User: What chemical problem does this site pose? The target is a response regulatory domain-containing protein from Alphaproteobacteria, and the design is a 94-residue minibinder.

Target sequence: MSMILVVDDDPTVRMIAAEILTTAGHQVIEAADGDEALTLVAANAFDLVVLDMLMPNKDGLETIVELRRARPQIRILAISSGGRMDASQLLRMALVFGADETMAKPLRSEAFSEAVSRLLSRAGVEPDPKSVAAELSAAPGVRGRSF

Starting binder: SEEDEEDYEYLKAKLIHVYKLFEKMLRERILPVDPEKLERKFEILKELIEEVHEEEEGEEMRRKIFRKIEEYLDELEEDLEEARREKRERERRQ

The two are predicted to dock like this:
Amino acid sequence: MSMILVVDDDPTVRMIAAEILTTAGHQVIEAADGDEALTLVAANAFDLVVLDMLMPNKDGLETIVELRRARPQIRILAISSGGRMDASQLLRMALVFGADETMAKPLRSEAFSEAVSRLLSRAGVEPDPKSVAAELSAAPGVRGRSF
Amino acid sequence: SEEDEEDYEYLKAKLIHVYKLFEKMLRERILPVDPEKLERKFEILKELIEEVHEEEEGEEMRRKIFRKIEEYLDELEEDLEEARREKRERERRQ
Repeated sequence: MSMILVVDDDPTVRMIAAEILTTAGHQVIEAADGDEALTLVAANAFDLVVLDMLMPNKDGLETIVELRRARPQIRILAISSGGRMDASQLLRMALVFGADETMAKPLRSEAFSEAVSRLLSRAGVEPDPKSVAAELSAAPGVRGRSF
Repeated sequence: SEEDEEDYEYLKAKLIHVYKLFEKMLRERILPVDPEKLERKFEILKELIEEVHEEEEGEEMRRKIFRKIEEYLDELEEDLEEARREKRERERRQ
């Protein structure tokens, strides 16, 4: 049982994702853009964000950067339309910026549910930190913050 | 275009510069928490820069990707330099 945020400007994608995740026993909240997503993350403790990389207001890369700043431990599954070269490039950029996994749309029920389960089983594992300076200054026994 | 080629060459040089700084820090035993993960990010960035440059179409997406890579490398460079300064300060105080 986990709390999951689904961020996509396409209401059909949000409905399909929410149906799959609620059937698996998770609580789902939806957002239509990155600004709404960041507002919800500031007010709620989510275990996972499913994030569309191509949205009109705030793009997915900017959203990942802000999510990691605000919630370093949150799990991020980046999604984008499949079959396009630029979508593949955006998903790889998402990994560089701190997404935990990527997946091409359309969301297939079994594969999507399995990816979410895998990400949630890793909850509490240190997120991929962005700042190396903070990593290098952390001595054994004095670790304070995730990055 | 000539502007695209200048952007590509600048970004390649930046990647190499920051990677060399990372290698120097490894030699000086200033290790990031997960250096293998950072190494993989450098490889992804190298591949993306070449792929995006070689594509004939998608100039707007190319410029967006290049700009984001530059932003990432700028932040990483500053973080690496800060880590080196902090180690030197600790060594002087001891």

Reply: A binder has to cover a greasy helical patch, including target Met93, Val96 and Phe97, while accommodating polar Gln89 and charged neighbours such as Asp59, Asp86 and Arg92. All structures and binding effects here are computed rather than measured. Each variant builds on the best design so far, the incumbent.

User: Binder Lys37 and Glu51, in helix 2, meet target Asp128 and Arg92 respectively. Binder Lys68, in helix 3, touches target Leu61 and pairs with Glu62. What do K37R, E51G and K68L do to binding?

Reply: They weaken predicted binding, leaving the binder's placement uncertain. Removing two salt bridges is a plausible cause, and glycine may loosen the helix.

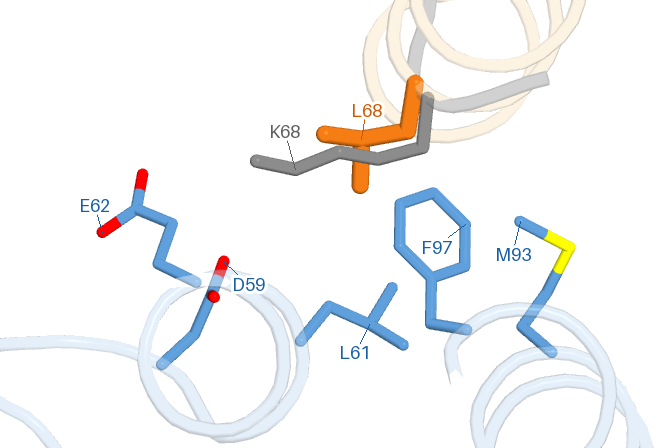
K68L is overlaid on the incumbent's pose near target Leu61 and Glu62, with the old side chain gray, the new one orange and target residues blue. Dashes in these pictures mark polar contacts in a single prediction; only those that persist from model to model count as bonds in the text.

User: Binder Leu45, in helix 2, touches target Val96, and binder Ile69, in helix 3, touches target Met93. Classify L45K and I69T, together with E51Y at the Arg92 salt bridge: enhancing, neutral or detrimental?

Reply: Detrimental to predicted affinity. No reliable arrangement emerges, but lysine and threonine probably suit the greasy patch poorly, and tyrosine cannot replace the negative charge.

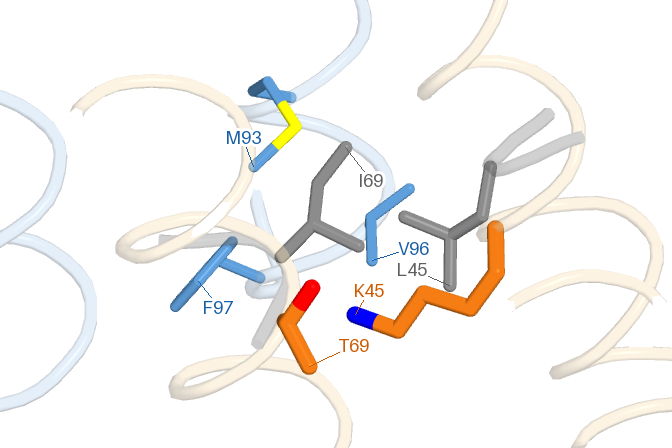
I69T and L45K are overlaid on the incumbent's pose beside target Met93, Val96 and Phe97.

User: Binder Leu48, in helix 2, lies against target Gln89, Arg92 and Met93. The binder's loop Leu31 grazes target Leu136, and its helix 3 Leu76 meets target Val132. Does L31I with L48R and L76V retain, exceed or fall short of the incumbent's binding?

Reply: It falls far short in the prediction. New contacts are unresolved, though burying arginine beside target Arg92 could be costly.

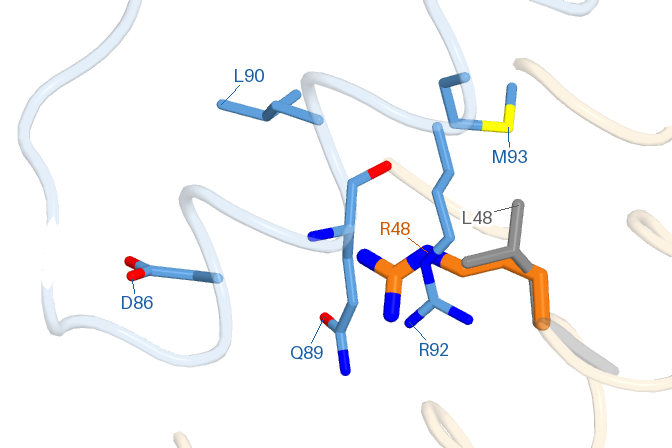
L48R is overlaid on the incumbent's pose near target Gln89, Arg92 and Met93.

User: Binder Glu55, in a loop, hydrogen-bonds to target Gln89. Does E55L reduce the binder's hold?

Reply: Yes, the predicted hold is reduced, and the docking becomes uncertain. Leucine's side chain cannot hydrogen-bond, which suggests that this polar link matters.

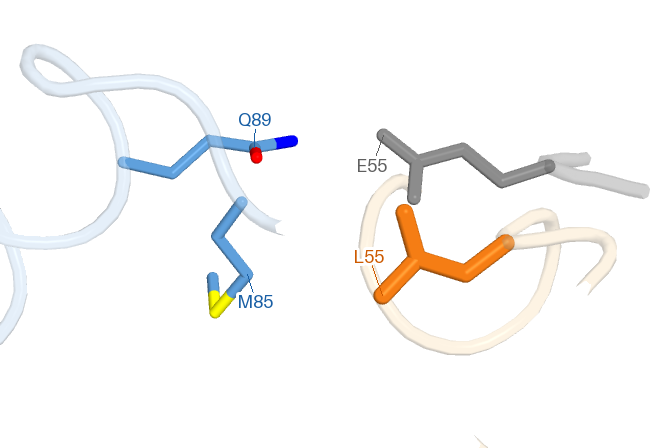
E55L is shown with target Met85 and Gln89.

User: The binder's loop Ile30 has no lasting target contact, while its helix 2 Ile44 touches target Val96, one turn from binder Leu48. Do I30E, I44F and L48F weaken or strengthen the association?

Reply: They greatly weaken the modelled association. The geometry is unreliable, but two aromatic rings may crowd the face that meets the target helix.

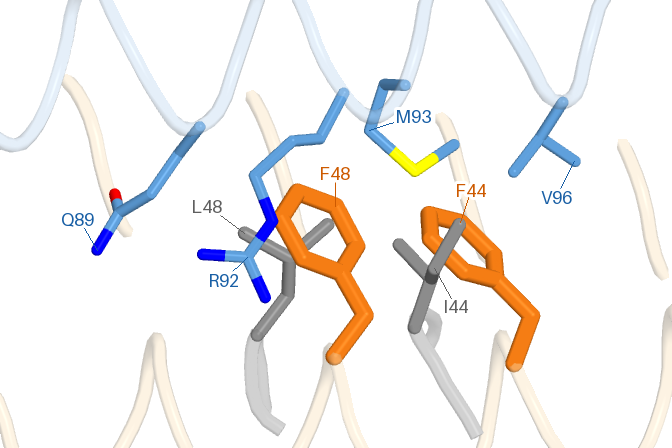
L48F and I44F are shown with target Gln89, Arg92, Met93 and Val96.

User: Binder Lys37 contacts target Asp128, while binder Lys68 and Ile69 cover target Leu61, Glu62 and Met93. What do K37D, K68F and I69W do to binding?

Reply: They weaken computed binding, with no dependable placement. Repulsion from target Asp128, loss of the Glu62 salt bridge and added bulk could each contribute.

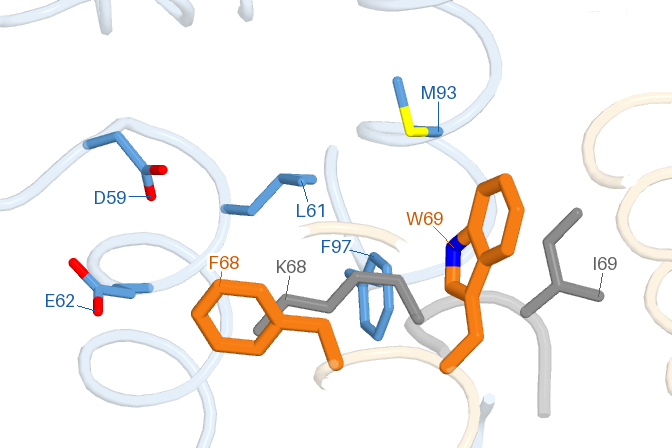
K68F and I69W are shown near target Leu61, Glu62 and Met93.

User: The binder's loop Asp34 lacks a steady partner, whereas its Leu45 and Ile69 cover target Val96 and Met93. How would you classify D34Q, L45V and I69E?

Reply: Strongly detrimental to predicted affinity. The contacts cannot be established, but a shorter side chain and a new charge probably cover the nonpolar patch poorly.

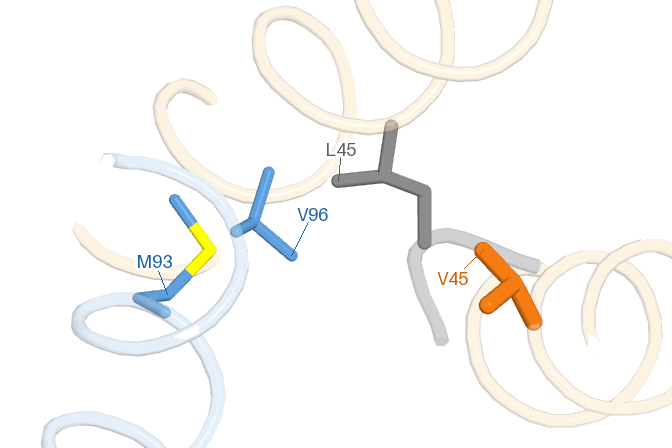
L45V is overlaid on the incumbent's pose beside target Met93 and Val96.

User: Determine whether L45F alone, replacing that leucine against target Val96, retains, exceeds or falls short of the incumbent's binding.

Reply: It falls short in the model, with no settled fit. Phenylalanine is also hydrophobic, so shape seems to matter here.

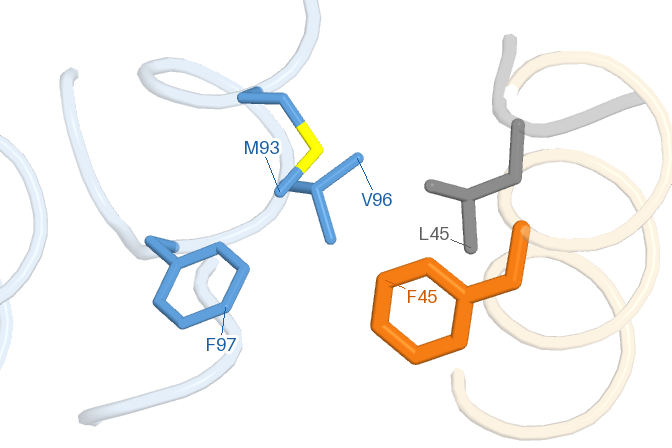
L45F is shown with target Met93, Val96 and Phe97.

User: Binder Arg90, late in helix 3, makes no consistent target contact. Does R90K reduce the hold?

Reply: No, the expected hold is about the same. Lysine likewise finds no partner, which may explain why, although binder Val52 loses contact with target Gln89. The starting design remains the incumbent.

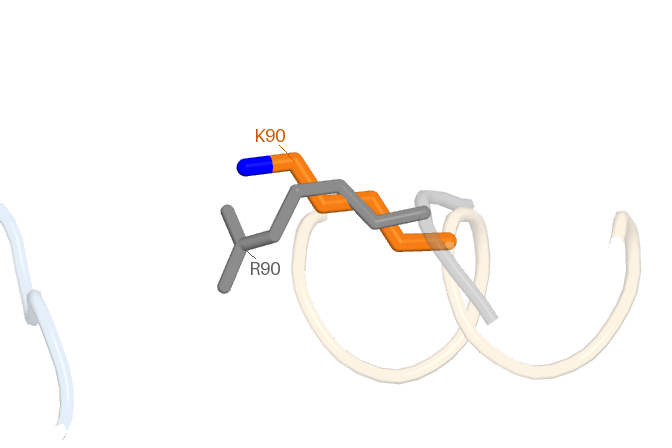
R90K is shown with the old binder overlaid on the new pose and no target residue close enough to draw.

User: Binder Leu48 rests against target Gln89, Arg92 and Met93. Does L48M alone weaken or strengthen the association?

Reply: It sharply weakens the predicted association, and no trustworthy pose remains. Methionine is similarly sized and greasy, so leucine's branched shape appears important.

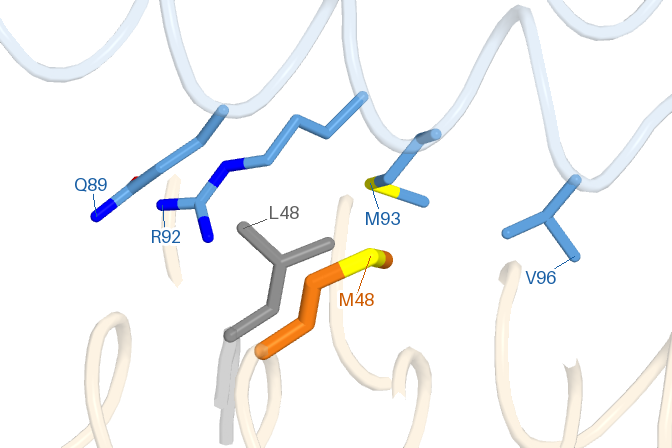
L48M is shown with target Gln89, Arg92, Met93 and Val96.

User: Binder Lys64, in helix 3, forms a salt bridge with target Asp59. What does K64E do alongside L31M and L48W, which replace the leucines near target Leu136 and Met93?

Reply: Predicted binding becomes much weaker, with the interface unresolved. Tryptophan may not fit leucine's space, and glutamate may repel target Asp59, but their effects cannot be separated.

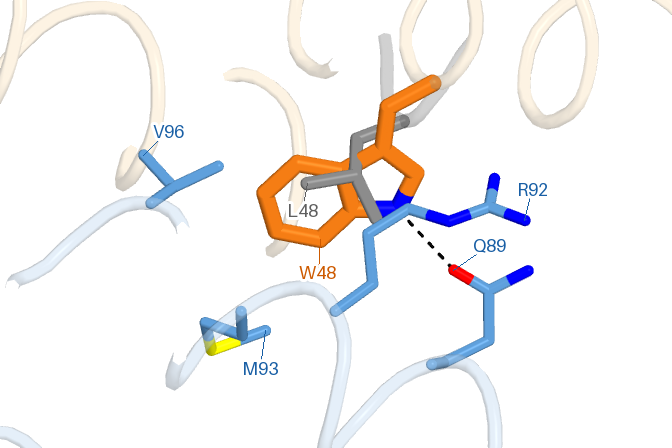
L48W is shown with target Gln89, Arg92, Met93 and Val96.

User: The binder's loop Pro32, helix 2 Ile44 and helix 3 Ile65 touch target Leu136, Val96 and Gln89 respectively. Classify P32L, I44F and I65L.

Reply: Strongly detrimental to computed affinity. Without a credible structure, a looser loop or crowding at target Val96 can only be a guess.

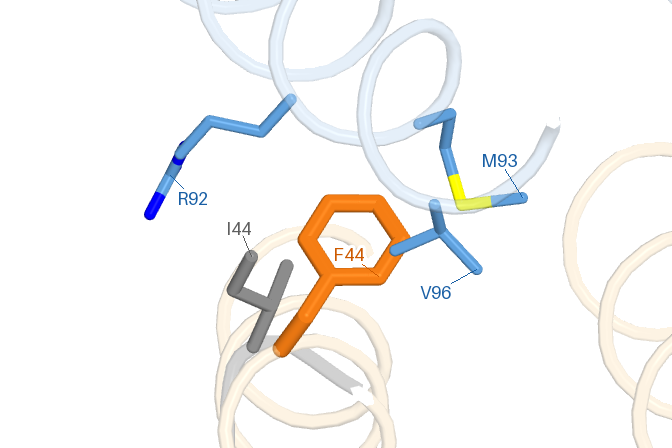
I44F is overlaid on the incumbent's pose near target Arg92, Met93 and Val96.

User: Binder Glu55 and Ile65 both contact target Gln89, while binder Glu70, in helix 3, has no regular partner. Does E55Q with I65L and E70R retain, exceed or fall short of the incumbent's binding?

Reply: It exceeds it in the prediction, and all three mutations carry forward. Binder Gln55 keeps the hydrogen bond to target Gln89 and binder Leu65 nestles against that residue, while binder Val52 loses touch with it. These similar contacts do not explain the gain.

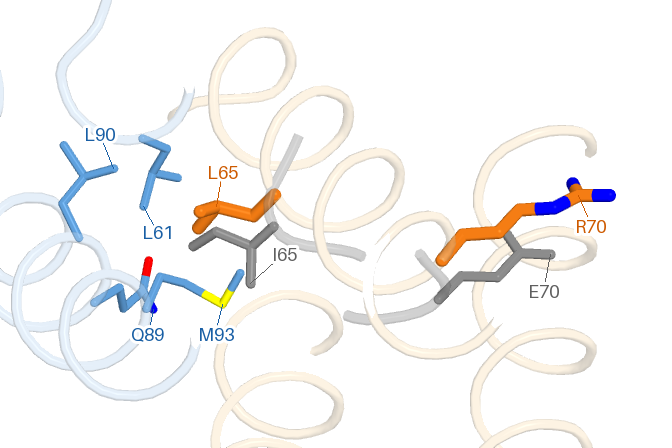
I65L and E70R are shown with target Leu61, Gln89, Leu90 and Met93.

User: Binder Glu43, in helix 2, has no persistent target contact. Does E43N reduce the hold?

Reply: No, the modelled hold is essentially unaffected, so the incumbent stays. The pose shifts, but asparagine also lacks a steady partner, suggesting that this position contributes little.

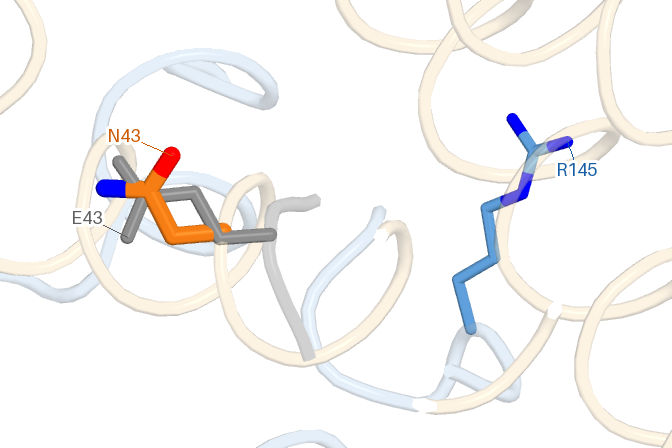
E43N is shown with target Arg145.

User: In the incumbent, the binder's loop Val33 only brushes target Glu135 and Ser137. Does V33L weaken or strengthen the association?

Reply: It is predicted to do neither and is not kept. Leucine makes fuller contact with target Glu135, but leaning on that polar residue apparently adds little.

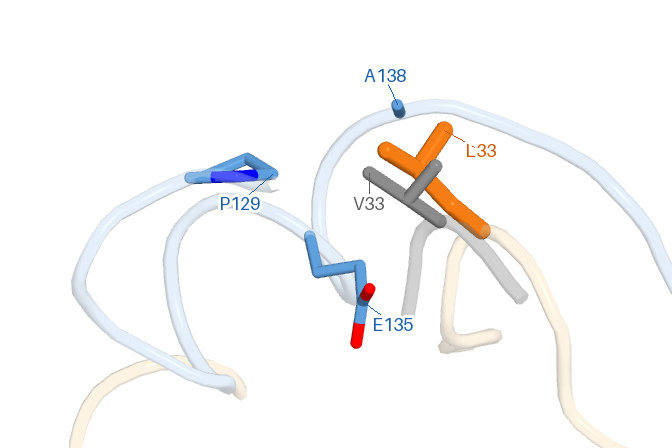
V33L is shown with target Pro129, Glu135 and Ala138.

User: Binder Ile16, in helix 1, has no stable target contact. In the binder's loops, Arg29 touches target Pro140 and Gln55 hydrogen-bonds to target Gln89. What do I16K, R29Y and Q55R do to binding?

Reply: They strengthen predicted binding, giving a new incumbent with a shifted pose. Binder Arg55 keeps the hydrogen bond and adds a salt bridge to target Asp86. Binder Tyr29 meets target Ala138, and binder Lys16 stays unengaged. The new charge pair plausibly helps, though no variant isolates it.

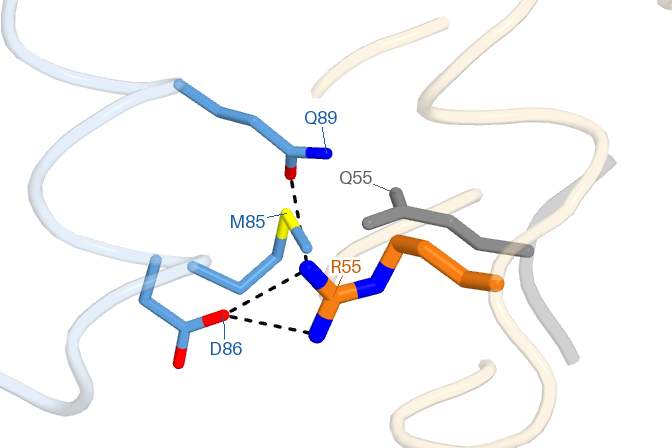
Q55R is shown with target Met85, Asp86 and Gln89.

User: Binder Tyr72, in helix 3, covers target Val96 and Phe97. Classify Y72I combined with I30M, at a loop position without a partner, and L48S, opposite target Gln89, Arg92 and Met93.

Reply: Strongly detrimental to expected affinity, so none is kept. The placement is uncertain, but serine and isoleucine probably leave gaps over the hydrophobic patch.

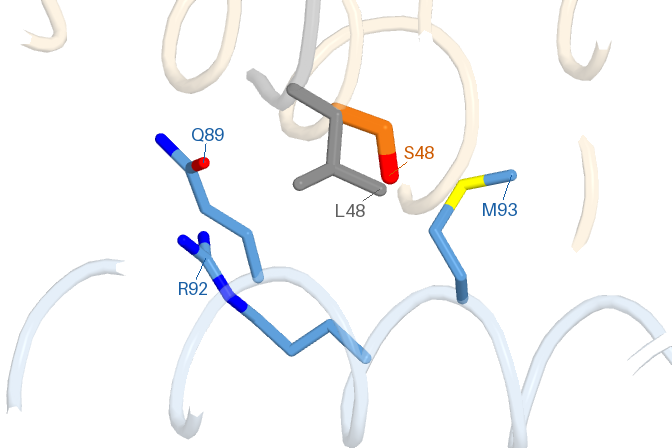
L48S is overlaid on the incumbent's pose beside target Gln89, Arg92 and Met93.

User: Binder Lys64 now only grazes target Asp59. Does K64Y retain, exceed or fall short of the incumbent's binding?

Reply: It exceeds it in the model and carries forward. Tyrosine hydrogen-bonds to target Asp59 and lies against both Asp59 and Leu61. The pose shifts, and binder Val33 gains contact with target Glu135. A ring tipped with a hydroxyl likely suits this junction of greasy and acidic surface.

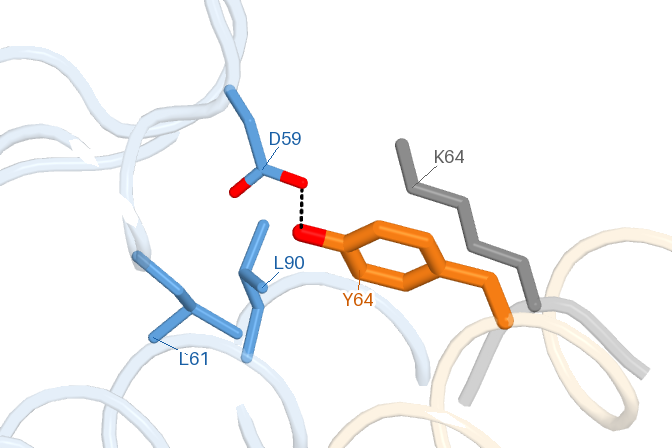
K64Y is shown with target Asp59, Leu61 and Leu90.

User: Which design is best overall?

Reply: The one carrying I16K, R29Y, E55R, K64Y, I65L and E70R relative to the start. Its predicted binding is far better than the starting design's, and its interface is modelled with confidence.

Final sequence: SEEDEEDYEYLKAKLKHVYKLFEKMLREYILPVDPEKLERKFEILKELIEEVHEREEGEEMRRYLFRKIREYLDELEEDLEEARREKRERERRQ

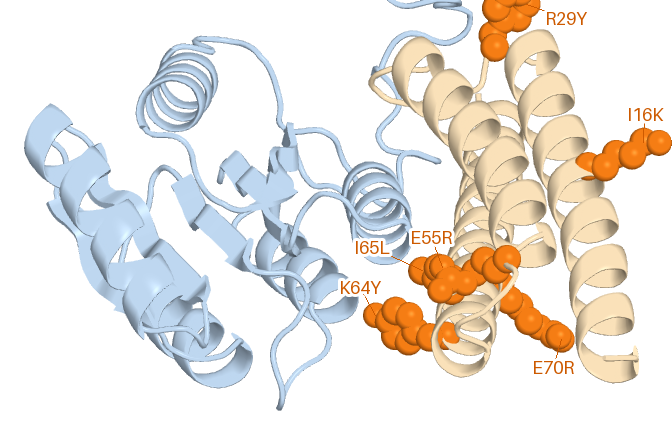
The whole final complex shows the target in pale blue and the binder in pale orange, with side chains that differ from the start as orange spheres.

User: What does this target want from a binder?

Reply: The predictions favor a closely fitted hydrophobic centre, with binder Ile44, Leu45, Leu48, Ile69 and Tyr72 over target Met93, Val96 and Phe97. The case is strongest for binder Leu48: every variant replacing it fares far worse, even with methionine as the only change. Binder position 45 also prefers leucine to phenylalanine, while evidence for the others comes from combined mutations.

Around that centre, they favor side chains that make several kinds of contact: binder Arg55 reaching target Asp86 and Gln89, and binder Tyr64 spanning target Asp59 and Leu61. Complementary charges complete the modelled rim, where binder Glu47 and Glu51 pair with target Arg92, and binder Lys41, Lys68 and Glu75 pair with target Asp128, Asp59 and Lys130 respectively, though none of these is tested alone.

The predictions argue against putting charge in the centre, enlarging or shrinking its side chains, or removing the hydrogen-bonding group at binder position 55.